Client: I have a nanobody designed against an HNH domain-containing protein from Oxalobacteraceae. How does it sit on the target?

The target sequence is: MPNTLKRFRASAFLRQHGRCIYCDKPMWLSGLVLFADEQNLTVKQARHRQCTAEHLCARKNGGNDTSANIAAACLFCNLRRHQRKAELTPEQFRVHVRTRMARGRWHL

The starting nanobody is: QLQLVESGGGLVQAGGSMRLSCAASGTFSILVAGWHRQAPGKQRELVAKIDDEETEYDDSVKGRFTISRDNTKNTVYLQMNSLKVEDTAVYYCAAIFDSPILRSYWGQGTQVTVSS

In silico complex, binder last:
Amino acid sequence: MPNTLKRFRASAFLRQHGRCIYCDKPMWLSGLVLFADEQNLTVKQARHRQCTAEHLCARKNGGNDTSANIAAACLFCNLRRHQRKAELTPEQFRVHVRTRMARGRWHL
Amino acid sequence: QLQLVESGGGLVQAGGSMRLSCAASGTFSILVAGWHRQAPGKQRELVAKIDDEETEYDDSVKGRFTISRDNTKNTVYLQMNSLKVEDTAVYYCAAIFDSPILRSYWGQGTQVTVSS
Repeated sequence: MPNTLKRFRASAFLRQHGRCIYCDKPMWLSGLVLFADEQNLTVKQARHRQCTAEHLCARKNGGNDTSANIAAACLFCNLRRHQRKAELTPEQFRVHVRTRMARGRWHL
Repeated sequence: QLQLVESGGGLVQAGGSMRLSCAASGTFSILVAGWHRQAPGKQRELVAKIDDEETEYDDSVKGRFTISRDNTKNTVYLQMNSLKVEDTAVYYCAAIFDSPILRSYWGQGTQVTVSS
């Protein structure tokens, strides 16, 4: 149901002040070029900041499309979490992201 | 043009009540709306949020604050009861509309000051 997921993403975006739950960088829902200008990013960099609906518990592990299970994460963090061989919990992944950011090794 | 206009702020004694209003201009319906507050020296924080019929509150205001909406007026309300000095802040209405341009819109803010 795309309307419900759209609503839950918007709700999470508002709750999080438009910031990714993992990297804490600003995200956008629409308006890639305007966002890029506002954030002083290239278009390629800004594309990575697109807000996604992040399942805290993945569907394959029994997660559902509920308000409680949907957070907002930037495209970069969302893709990296779900491309991992073994899925980290949201808390484990946040620590992973923040550790790599502190070392300058998280590309956004 | 979409705008959010807050009203209802001001000075109130501790233990008192106050109702904030947030009127949305334009023709698009509210997809999700909320109230945030920013106390001096602190970051802006979510106080209450509403979408269809689902509401969410910060733990510090549960049981004291009630968020509601009137879809016919495209308006969101925050009823604040049993106010405390620590509720003193600038309160901001925020919303995302069901429109082709999905972005958050923010009001200018309204000061709420709770005196002891």

Consultant: Every structure and binding effect here is predicted by computation, and none is measured. Numbering is sequential along each chain, with no antibody scheme.

The nanobody covers a target helix and nearby loops. Its CDR1 residues L31 and V32 lie against target R7, A10, S11 and L14. In CDR2, D52 and E56 form salt bridges with target R7 and R15, respectively. Framework H36 and R44 meet target H17, while CDR3 places I96 against target A10 and F13, and L102 against target K6, L29 and S30. Each variant is compared with the parent sequence, meaning the best design so far.

Client: What does E56Y do to the nanobody?

Consultant: It is predicted to bind far more weakly. E56 pairs with the positive charge of target R15, which a neutral tyrosine cannot balance. The variant has no reliable modelled placement, so the lost salt bridge is a likely cause, though only an inferred one.

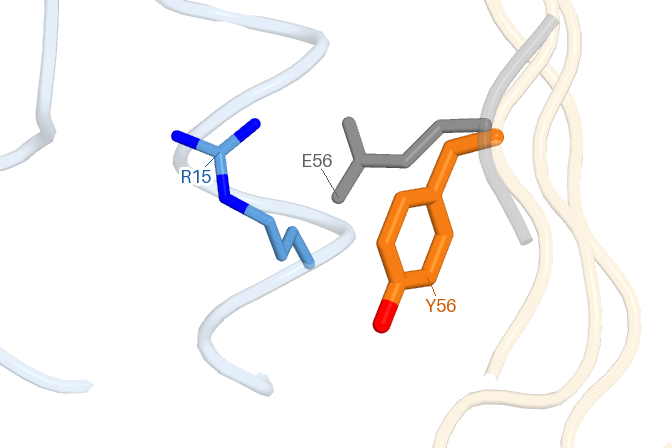
E56Y beside target R15, with the old side chain gray, the new one orange and target residues blue. Throughout, dashed lines are the polar contacts of just the one model drawn; the text counts only contacts that most of the models share.

Client: And E54Y, also in CDR2?

Consultant: That variant ranks lower. E54 hydrogen-bonds to target S67, and a bulky ring may be unable to keep that geometry. Where the tyrosine would settle is uncertain.

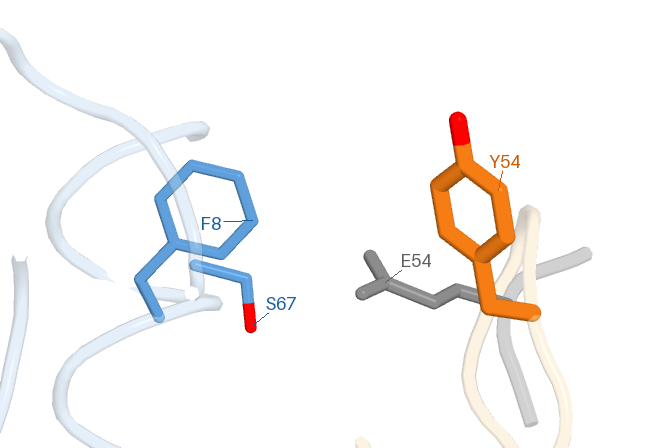
E54Y with target F8 and S67.

Client: How about D51Y?

Consultant: It is predicted to be very damaging. D51, in CDR2, rests against target R7. The new arrangement is unresolved, but tyrosine removes a negative charge beside an arginine and may crowd the helix.

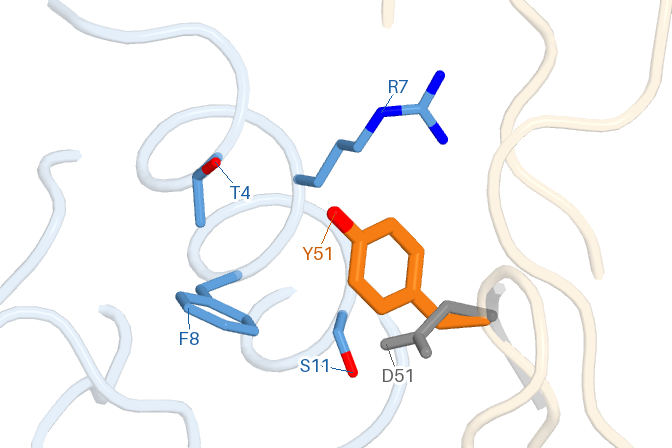
D51Y with target T4, R7, F8 and S11.

Client: What happens with L31T in CDR1?

Consultant: By the model, it is much less likely to bind. L31 lies against target R7 and A10. Threonine is shorter and more polar, so it probably covers the alanine and the arginine's carbon stem poorly, although no dependable complex confirms this.

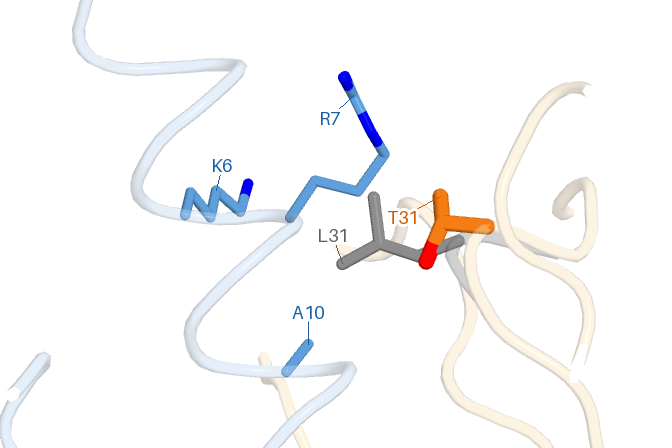
L31T laid onto the parent's pose, near target K6, R7 and A10.

Client: And I96W in CDR3?

Consultant: That swap is expected to hurt badly. I96 fits against target A10 and F13, whereas the variant finds no convincing fit. Both side chains are hydrophobic, so tryptophan's much larger size is the likelier problem.

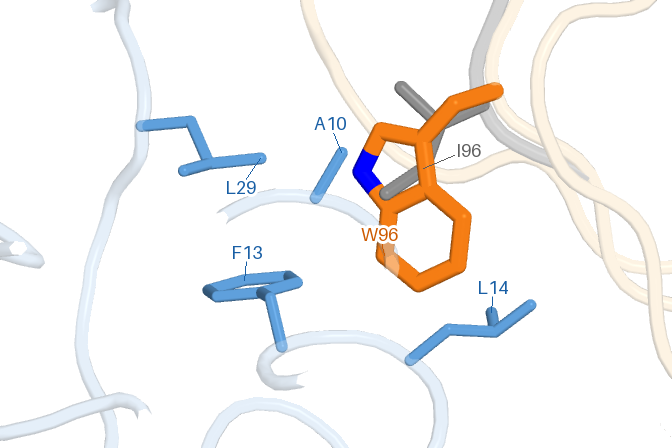
I96W overlaid on the parent's pose, with target A10, F13, L14 and L29.

Client: What about L102F?

Consultant: It ranks far lower. L102 contacts target K6 and L29, while its backbone hydrogen-bonds to target S30. A rigid aromatic ring might push that backbone out of alignment, but the variant's contacts are too uncertain to tell.

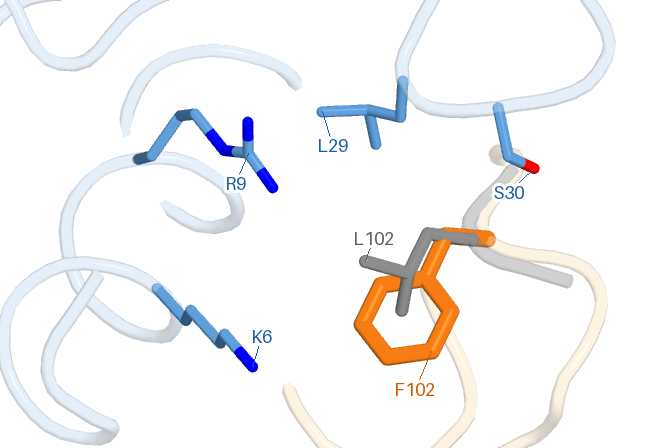
L102F with target K6, R9, L29 and S30.

Client: How does A33L fare?

Consultant: Binding is predicted to be much weaker. A33, in CDR1, only grazes target L14, and the leucine variant has no trustworthy placement. So light a contact explains little; perhaps the extra bulk disturbs neighbouring nanobody residues.

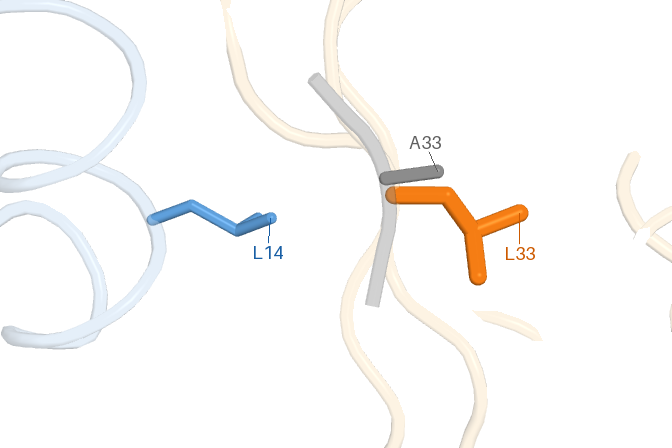
A33L beside target L14.

Client: What does D52G do?

Consultant: It is predicted to bind more tightly, and becomes the parent sequence. The salt bridge from D52 to target R7 goes, leaving glycine in only faint contact, and nanobody V32 eases off target L14. However, neighbouring D51 gains a backbone hydrogen bond to target R7, and both touches and hydrogen-bonds to target S11. Glycine's flexibility may let CDR2 settle closer to the helix, repaying the lost charge pair.

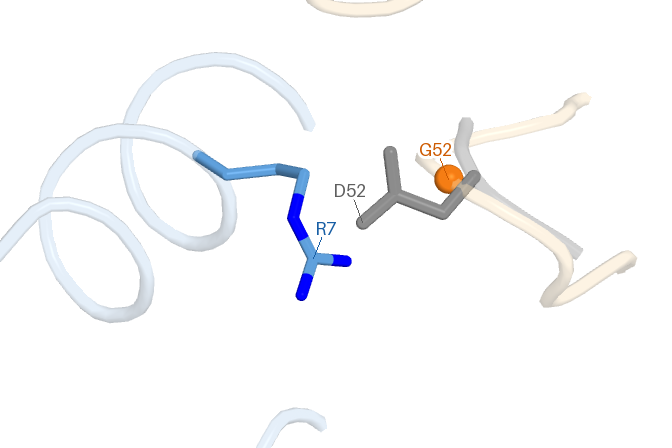
D52G beside target R7.

Client: And I101S on that parent?

Consultant: This variant is less likely to bind, by the model. I101, in CDR3, just brushes target S30, and serine's position is unclear. The contacts say little, though a small polar residue may support the loop less well.

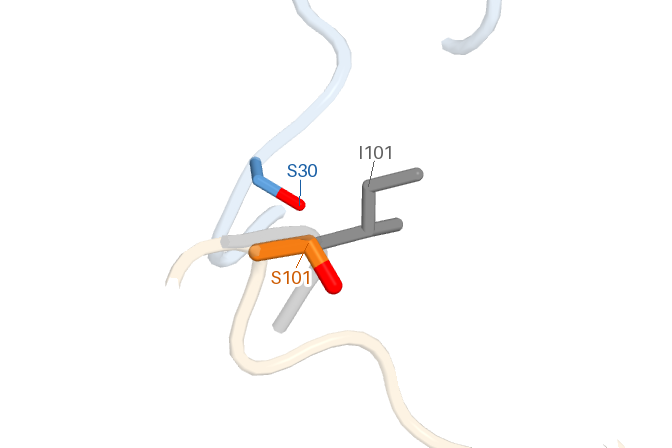
I101S beside target S30.

Client: What about R103I?

Consultant: It is predicted to be strongly advantageous, so the parent sequence now carries D52G+R103I. R103 skims target L29 and isoleucine merely skims target S30, so direct contact does not explain the gain. Elsewhere, nanobody V32 and K49 come to rest on target L14, and R44 gains a hydrogen bond to target H17, while D51 sits less snugly against target S11. The swap may reshape CDR3 and so reseat the whole binding face.

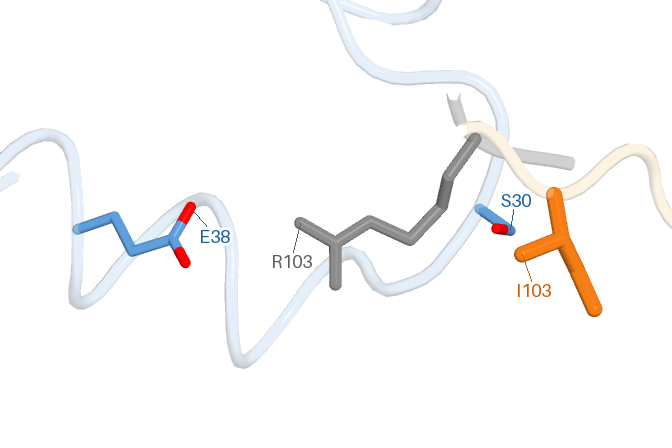
R103I with target S30 and E38.

Client: How does I101P compare?

Consultant: It ranks higher and joins the parent sequence. By now I101 lies against target S30, and proline does the same, while a backbone hydrogen bond from nanobody S99 to target K6 disappears. With no contact gained, a plausible reason is that proline's ring holds CDR3 in a suitable shape. That would also fit the poorer result with the more flexible serine.

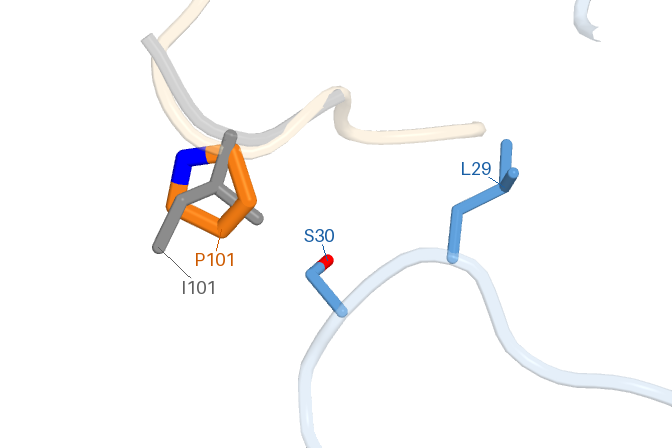
I101P with target L29 and S30.

Client: What happens with S104L?

Consultant: It is predicted to be highly damaging. S104, in CDR3, hardly reaches target F13 and L29, whereas leucine presses against target F13, L14 and H17. Meanwhile, nanobody I96 loses its hold on F13 and L14, and R44 loses its hydrogen bond to H17. Leucine seems to displace better interactions, so a residue's new contacts must be weighed against its neighbours' losses.

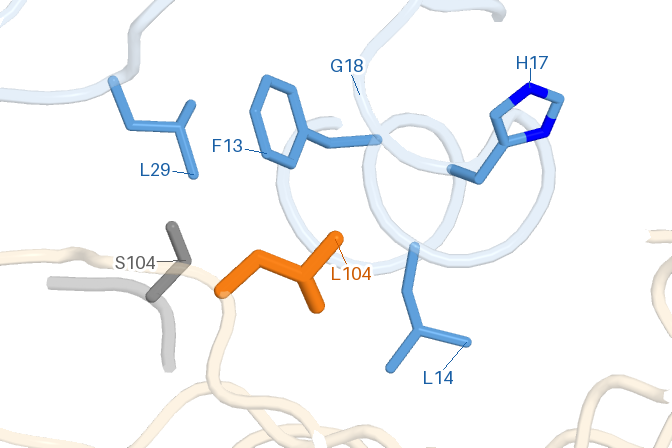
S104L with target F13, L14, H17, G18 and L29.

Client: And I96W on the current parent?

Consultant: Again it is predicted to bind far more weakly. I96 now nestles among target A10, F13, L14 and L29, and the tryptophan variant cannot be placed with confidence. The same result in both backgrounds suggests a size limit.

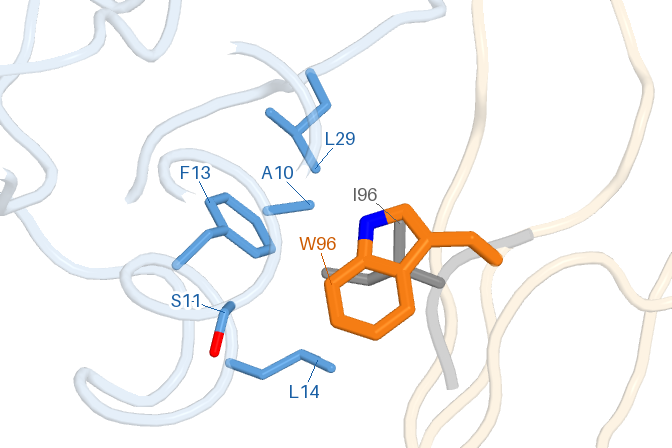
I96W with target A10, S11, F13, L14 and L29.

Client: What about D51Y in this background?

Consultant: It is still expected to hurt severely. D51 now lies against target R7, forms a salt bridge with it and hydrogen-bonds to target S11. A compact carboxylate can serve both partners in a way tyrosine probably cannot, and no clear binding arrangement emerges for the variant.

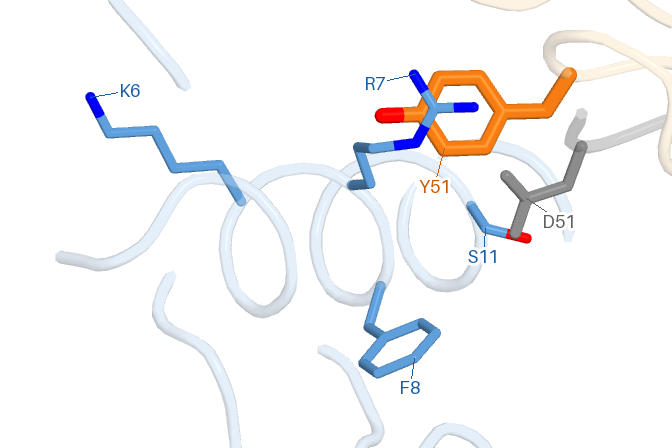
D51Y with target K6, R7, F8 and S11.

Client: How does S104A do?

Consultant: It ranks far lower. Serine's glancing contacts with target F13 and L29 do not account for that, and the alanine complex is poorly defined. Since both a small and a large nonpolar residue fare badly, crowding cannot be the whole story. Serine's hydroxyl may help maintain the shape of CDR3.

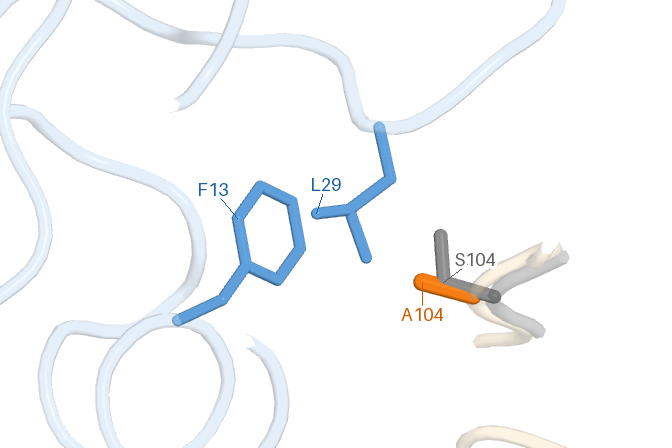
S104A with target F13 and L29.

Client: And I96V?

Consultant: It is predicted to be tolerated, ranking about level, and the parent sequence keeps isoleucine. Valine retains target A10 and L29 but loses contact with F13 and L14. A slightly smaller branched side chain apparently suffices in a space that tryptophan may overfill.

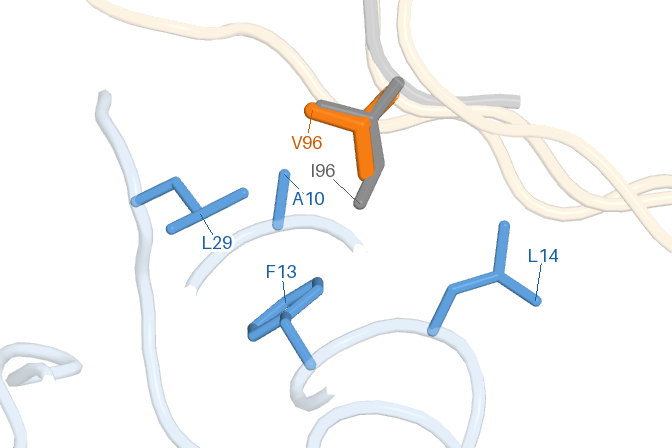
I96V with target A10, F13, L14 and L29.

Client: What does K49D do?

Consultant: The model makes it much less likely to bind. K49, in CDR2, sits near the like charge of target R15, so a negative residue might look attractive. But lysine also hydrogen-bonds to target S11 and lies along S11, L14 and R15. Aspartate is probably too short to replace those contacts, and might repel nanobody D51 or E56, though its actual placement is uncertain.

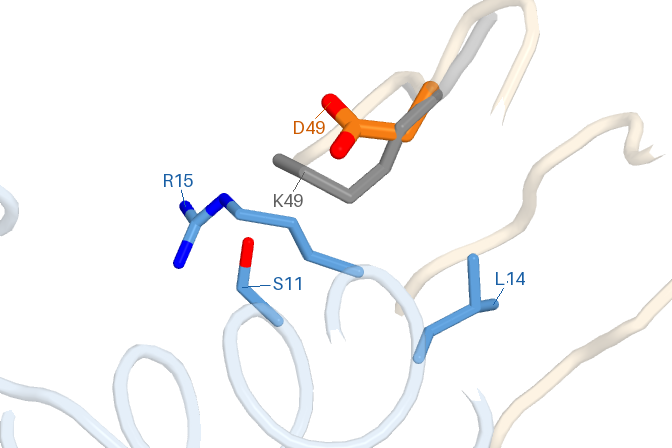
K49D laid onto the parent's pose, with target S11, L14 and R15.

Client: Which design ranks highest overall?

Consultant: The variant with D52G+I101P+R103I, which ranks far above the start and has a confidently predicted interface.

Its sequence is: QLQLVESGGGLVQAGGSMRLSCAASGTFSILVAGWHRQAPGKQRELVAKIDGEETEYDDSVKGRFTISRDNTKNTVYLQMNSLKVEDTAVYYCAAIFDSPPLISYWGQGTQVTVSS

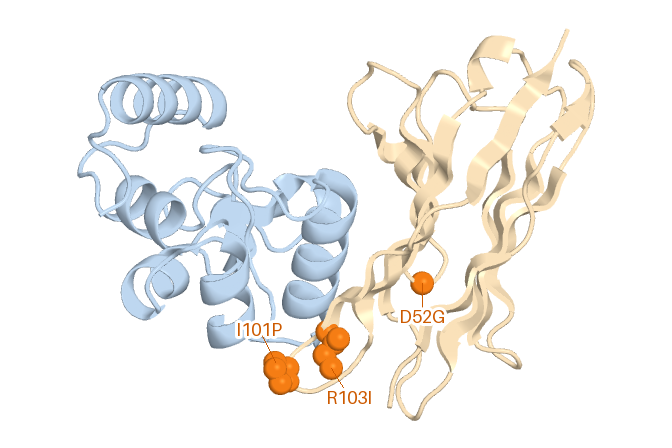
The whole final complex, with the target pale blue, the nanobody pale orange and side chains that differ from the start as orange spheres.

Client: So what does this target want from a binder?

Consultant: The predictions favor acidic side chains facing the helix's arginines, with nanobody D51 at target R7 and E56 at target R15, and a long K49 reaching target S11 and L14. They favor moderately sized aliphatic residues for packing: leucine at nanobody positions 31 and 102, and isoleucine or valine at 96. Nanobody V32, H36, R44, L46, A94 and W106 complete the modelled interface from target A10 to H17, though no swap tests them.

Around those contacts, the predictions favor G52, P101, I103 and S104 in the nanobody, probably for the loop shapes they support. They disfavor aromatic replacements at 51, 54, 56, 96 and 102, leucine at 33, small polar residues at 31 and 101, nonpolar replacements at 104, and reversing the charge at 49 with aspartate.